User: The target is phosphoheptose isomerase, with this sequence: MKYVVDIDGTICFPGEGDAVYTHARPREDRIRRINQLYIEGNEVIYLTSRGMGRYNNDRQKAHDEFYEFTKKQLCEWGCMFDALYLGKPSGDIYIDDKGVSDHEFFN

The starting binder is a nanobody: QLQLVESGGGLVQAGGSMRLSCAASGSTFGDPMGWHRQAPGKQRELVAAILARIAAYDDSVKGRFTISRDNTKNTVYLQMNSLKVEDTAVYYCARIDMFSREDDYWGQGTQVTVSS

In silico complex, binder last:
Amino acid sequence: MKYVVDIDGTICFPGEGDAVYTHARPREDRIRRINQLYIEGNEVIYLTSRGMGRYNNDRQKAHDEFYEFTKKQLCEWGCMFDALYLGKPSGDIYIDDKGVSDHEFFN
Amino acid sequence: QLQLVESGGGLVQAGGSMRLSCAASGSTFGDPMGWHRQAPGKQRELVAAILARIAAYDDSVKGRFTISRDNTKNTVYLQMNSLKVEDTAVYYCARIDMFSREDDYWGQGTQVTVSS
């Protein structure tokens, strides 16, 4: 099965202000649950809106600025995954027939 | 070139315990590491993996096996408890390539034989 997983607020607690990404704290219980999906042979993809508000929805610029940092951070947290994508549109609510809230999935 | 050497296998009765070691010739800090096993006539299967301090396990070994890493010794361990005859296999240590899932295997493995 393919799982597309958000980062900030989902598998980590974001930092404050200018340190929103650099001081994010991993949610190790949730990372362990997602890694279980990975080792069971499921495809795990992280998708994030990091940098989208900063670059007026320029996906390439958000990628160029944050991809390597985000990939390194996920690895330092011990996240196992098949792919990382930036360029998720930033929004207040996501409506999707396949969507599951983090609260519902992890509780 | 990274070299991995497995050790610690042998013969053990069912219900027993055994600890496998994987010594690396260079630092593996920051690399995902795993233990695979292959029984005769079966495909090699990943039974445990670790990255940073987060471990994951196949359901067949969960609760019985523990993977750990000692970065000061460049060594990965597999503690195997409550061993069953079906755990009989050659065990291989590997560095995991998460994106391709084509892992690097460098040793001949270590035989674990569980007798009833």

Numbering each chain sequentially, where is the site?

Expert: It spans the target's helical stretch from E28 to E40, the loop from G78 to D82, and their neighbours. All structures and binding effects here are inferred by computation, not observed. Each variant is compared with the template, the best design so far.

User: Binder L51 rests against target G78 and M80, and Y57 makes a backbone hydrogen bond to target Q36. Is L51V/Y57V predicted to be beneficial, detrimental or neutral?

Expert: Detrimental, with no reliable pose predicted. Valine may be too short to reach the target loop from position 51, though either mutation could be responsible.

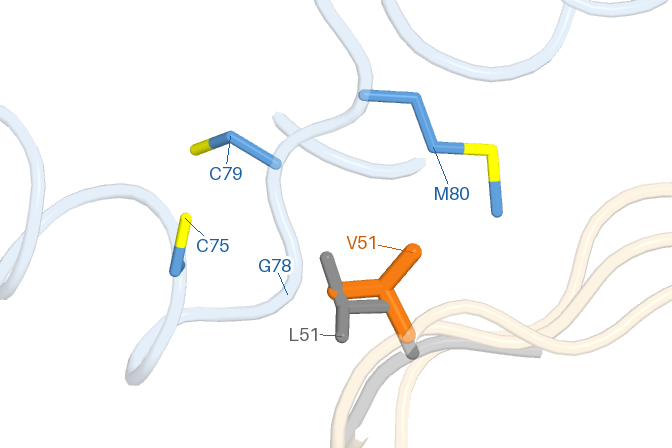
L51V beside target G78 and M80, with the old side chain gray, the new one orange and target residues blue. Throughout, dashed lines are the polar contacts of just the one model drawn; only those that persist from model to model count as bonds in the text.

User: Binder A56 lies against target N35 and I39. If A56Y were made, would predicted binding suffer?

Expert: Yes, severely. The model cannot place this variant with confidence, but a tyrosine ring probably needs more room than the target helix leaves.

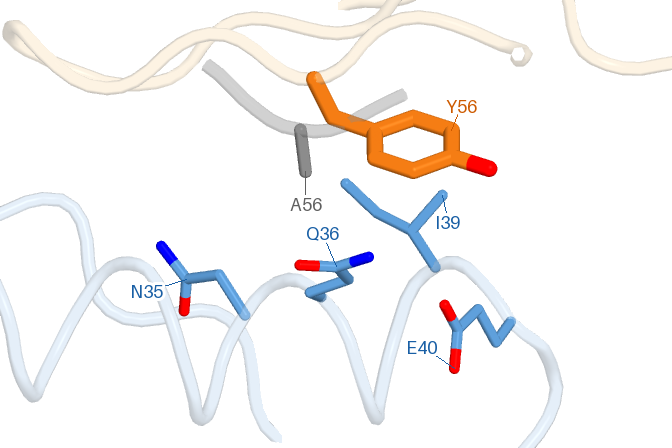
A56Y near target N35, Q36 and I39.

User: Consider L51W/R53H. Binder L51 touches target G78 and M80, while R53 forms a salt bridge with target E28. Does this raise, lower or preserve predicted binding?

Expert: It lowers it sharply, and the modelled pose is uncertain. Tryptophan may crowd the loop, and the shorter, mostly neutral histidine is a poor partner for glutamate.

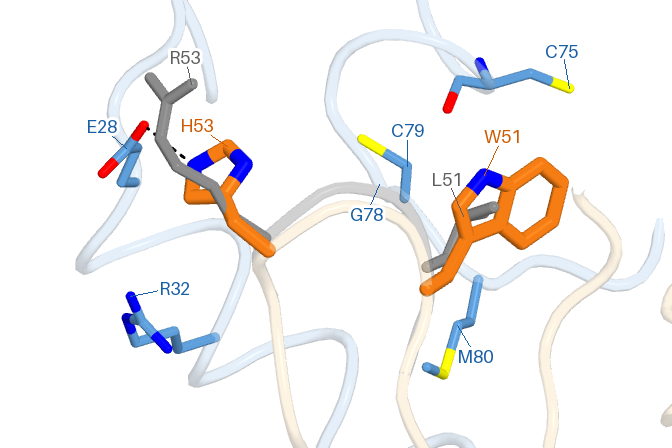
L51W/R53H with target E28, R32, G78 and M80.

User: Does L51I alone, at that same contact with target G78 and M80, hurt predicted binding?

Expert: Yes, it is predicted to hurt, and no dependable pose emerges. Isoleucine matches leucine's size but branches nearer the backbone, as valine does, so shape seems to matter here.

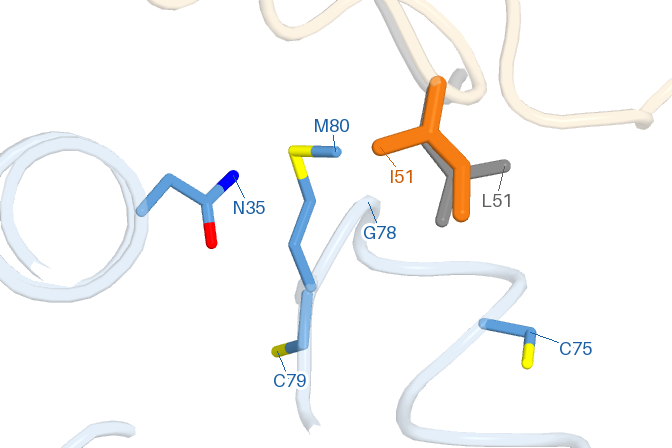
L51I beside target G78, C79 and M80.

User: Say the binder carries R53W/Y57F, changing the residues that bond to target E28 and Q36. Is a gain, a loss or no real change expected?

Expert: A large predicted loss, with the placement unresolved. Phenylalanine can still make backbone bonds, so the missing charge or added bulk at 53 is the likelier cause, although neither is isolated.

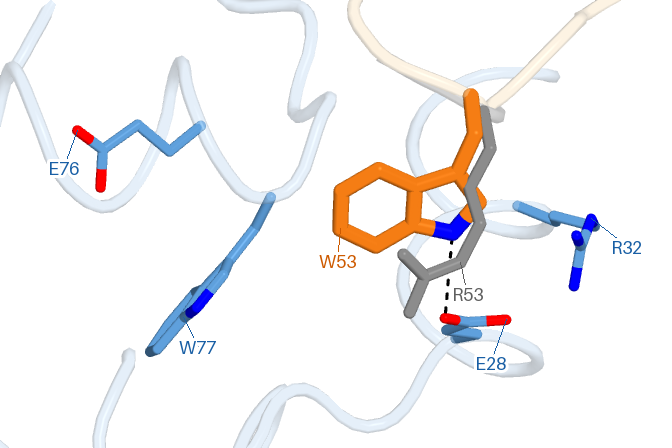
R53W near target E28, R32 and W77.

User: Binder I50 only grazes target M80, whereas I54 nestles among target E28, I31, R32 and G78. Does I50L/I54Y show enhanced predicted affinity over the template?

Expert: No, computed affinity is greatly diminished. There is no trustworthy pose to inspect. Tyrosine might overfill the space between helix and loop, and I50L could also contribute.

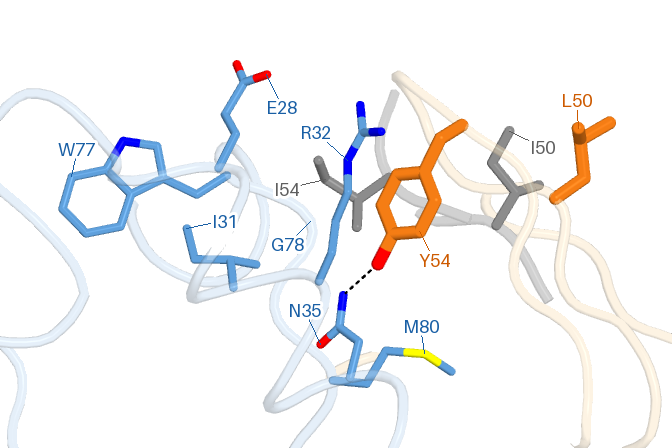
I50L/I54Y with target E28, I31, R32, G78 and M80.

User: I54V/R101Y changes that same isoleucine and binder R101, which lies on target Y38, hydrogen-bonds to the Y38 and N42 backbones, and pairs with D82. Which prediction fits: beneficial, detrimental or neutral?

Expert: Strongly detrimental, with no settled pose predicted. Tyrosine cannot form the salt bridge and valine offers less packing surface, so both may be costly.

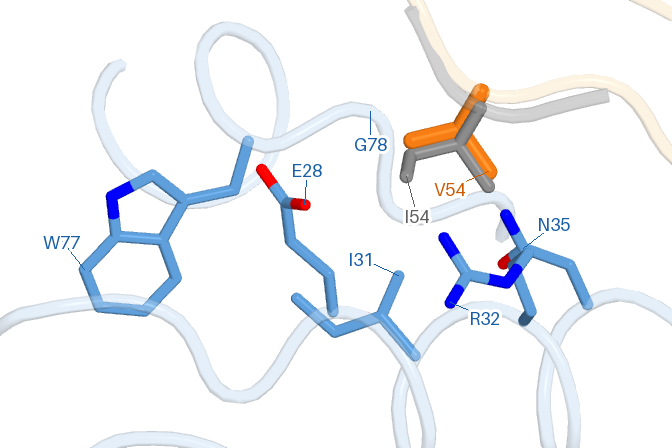
I54V among target E28, I31, R32 and G78.

User: Binder F99 contacts target K71, F81, D82 and A83, and L51 meets target G78 and M80. Would predicted binding suffer with L51G/F99M?

Expert: Yes, badly, and the modelled arrangement is doubtful. Glycine removes the side chain at 51 and may loosen the binder's CDR2 loop, but this pair alone cannot separate the two effects.

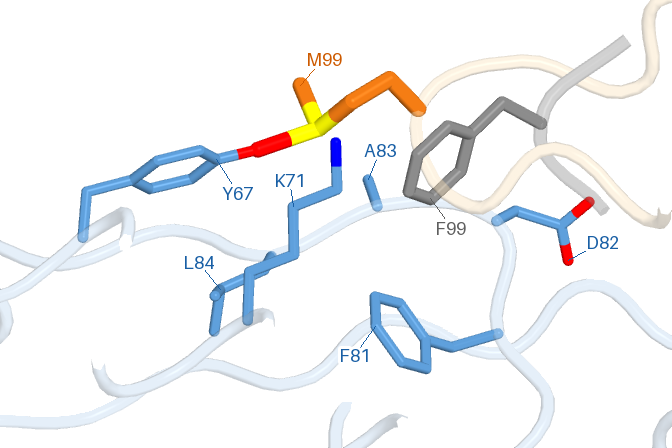
F99M near target K71, F81, D82 and A83.

User: Consider R101M, replacing the binder's link to target Y38, N42 and D82. Does predicted binding rise, fall or hold?

Expert: It falls steeply in the prediction, leaving no credible pose. Methionine is long and flexible but lacks arginine's charge and side-chain hydrogen-bond donors, suggesting that those polar interactions matter.

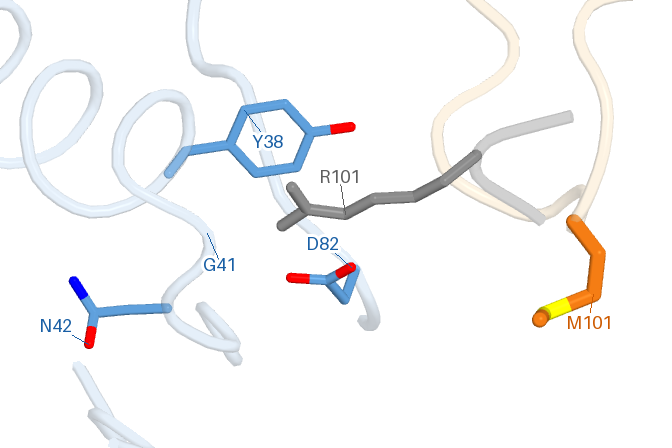
R101M laid onto the template's pose, with target Y38, N42 and D82.

User: Does F99M by itself, replacing the ring against target K71, F81, D82 and A83, hurt predicted binding?

Expert: No, it is predicted to help, and this becomes the template. Binder M99 keeps target F81, D82 and A83 but loses K71. The contacts do not explain the gain, though a flexible chain may fit more comfortably. This also points to L51G as the problem in L51G/F99M.

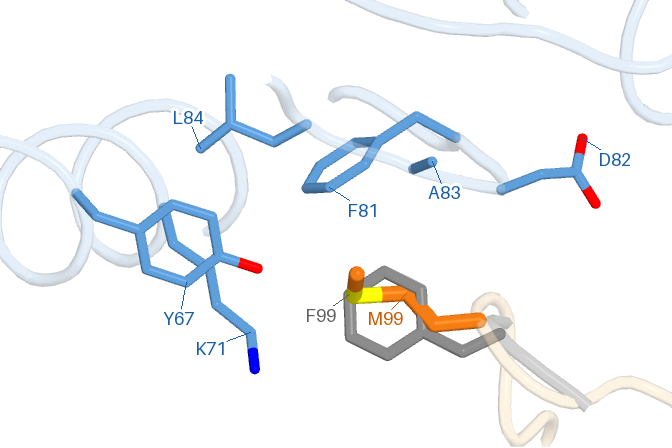
F99M beside target K71, F81, D82 and A83.

User: Say we add I96F/R101Y. Binder I96 just brushes target Y38, while R101 keeps its contacts and now has a further hydrogen bond to Y38. Predicted gain, loss or no real change?

Expert: A heavy predicted loss, without a clear pose. Losing arginine's polar network again seems a sufficient reason, so the effect of I96F remains unknown.

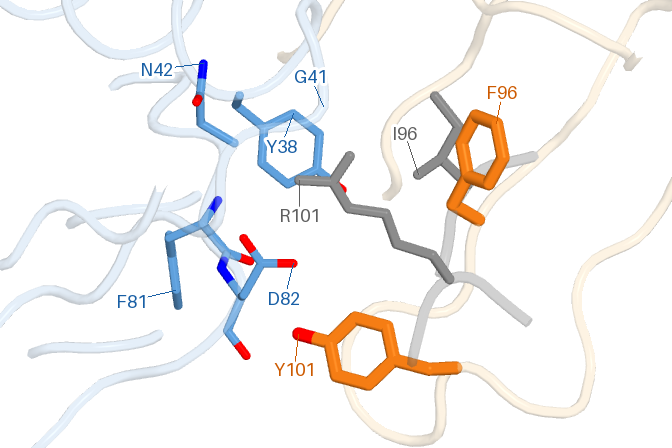
I96F/R101Y overlaid on the template's pose, with target Y38, N42, F81 and D82.

User: Y57D/R101Q alters the binder's partners for target Q36 and for Y38, N42 and D82. Is computed affinity enhanced over the template?

Expert: No, computed affinity is much diminished, and the geometry is uncertain. Glutamine can donate hydrogen bonds but probably needs more reach and a positive charge. Aspartate at 57 may add its own penalty.

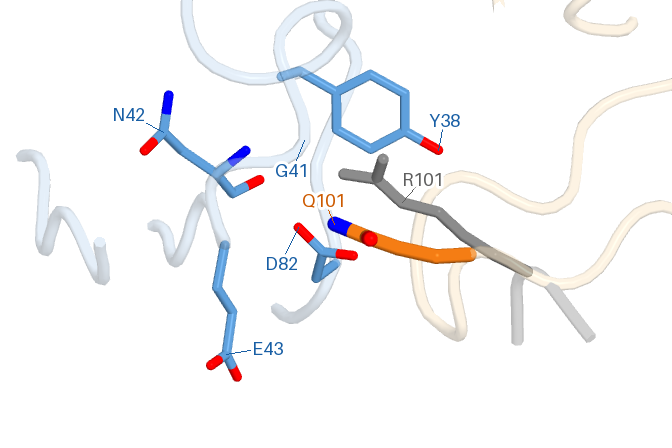
R101Q placed on the template's pose, near target Y38, N42 and D82.

User: Binder A49 touches target M80, and A55 skims target R32. Choose a predicted label for A49M/A55G: beneficial, detrimental or neutral.

Expert: Beneficial in the prediction, so both join the template. Binder M49 reaches target Y38 as well as M80, while G55 still hardly meets R32. Binder A56 gains target M80, and I54 loses target I31. Methionine plausibly fills a hydrophobic gap, though glycine may also help by letting the backbone adjust.

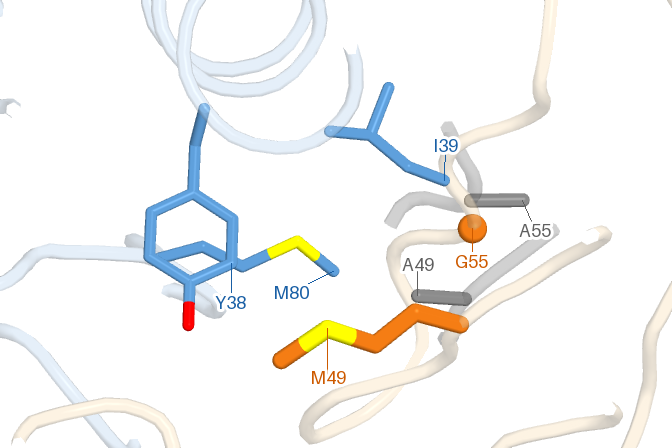
A49M/A55G with target Y38, I39 and M80.

User: Binder I54 now contacts target E28, R32 and G78, and M99 contacts target F81 and D82. If I54E/M99L were made, would predicted binding suffer?

Expert: Yes, greatly, and no convincing pose is modelled. Glutamate would put a negative charge near target E28, probably repelling it. Branched leucine may also fit less well than methionine.

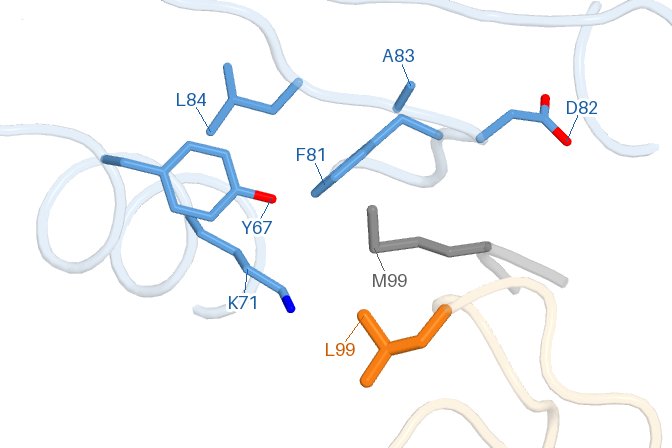
M99L superposed on the template's pose, near target F81, D82 and A83.

User: Consider P32L/D104I. Neither binder residue has a steady target contact. Does it raise, lower or preserve predicted binding?

Expert: It raises predicted binding, and both mutations are carried forward. Binder L32 settles against target Y38 and M80, while I104 makes no lasting contact. Binder M49, L51 and A52 pick up target I39, C79 and E76, respectively. Broader hydrophobic coverage is a likely reason, but the credit belongs to the pair.

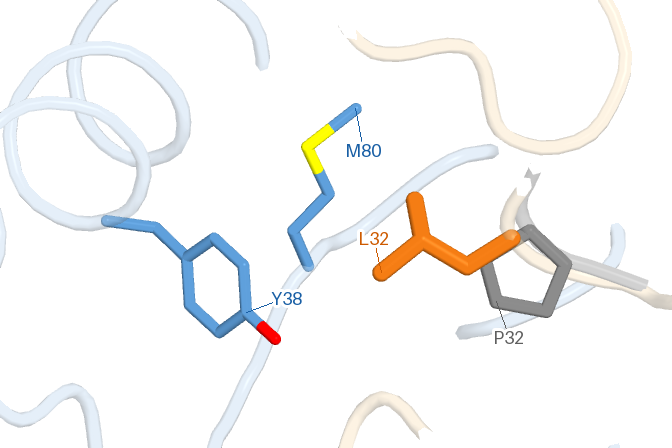
P32L beside target Y38 and M80.

User: Binder R53 pairs with target E28 but also sits near the positive target R32. Does R53K hurt predicted binding?

Expert: No, predicted binding is essentially unchanged, and the template keeps R53. Lysine preserves the salt bridge without the close approach to R32, suggesting that either positive side chain serves.

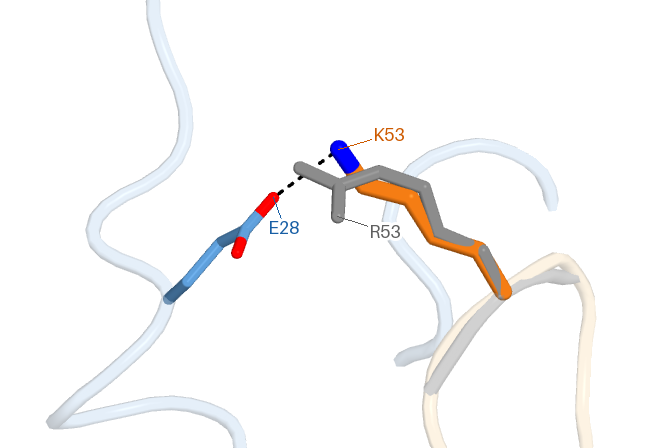
R53K with target E28.

User: Which design is best overall?

Expert: The one carrying P32L/A49M/A55G/F99M/D104I, predicted to bind far better than the start, with a confidently modelled interface: QLQLVESGGGLVQAGGSMRLSCAASGSTFGDLMGWHRQAPGKQRELVAMILARIGAYDDSVKGRFTISRDNTKNTVYLQMNSLKVEDTAVYYCARIDMMSREDIYWGQGTQVTVSS

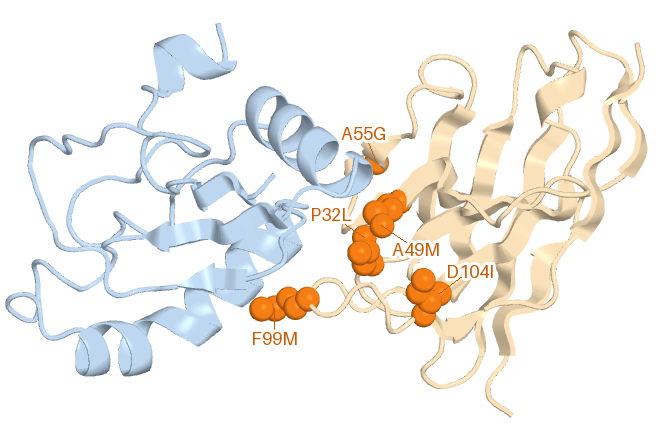
The final complex, with the target pale blue, the binder pale orange and side chains that differ from the start as orange spheres.

User: What does this target want from a binder?

Expert: The predictions favor hydrophobic coverage of target Y38, I39 and M80, supplied by binder L32, M49 and the unchanged M98. L32 and M49 arrive alongside I104 and G55, so their individual shares are uncertain. The predictions also favor leucine at binder 51, a small residue at 56, methionine over phenylalanine at 99 and, more tentatively, isoleucine at 54.

Around that patch, they favor arginine at binder 101 for target D82 and the Y38 and N42 backbones, and arginine or lysine at 53 for target E28. They argue against removing those charges, shrinking or reshaping binder L51, placing a bulky ring at 56 and, on the evidence of paired mutations, putting an aromatic or acidic side chain at 54.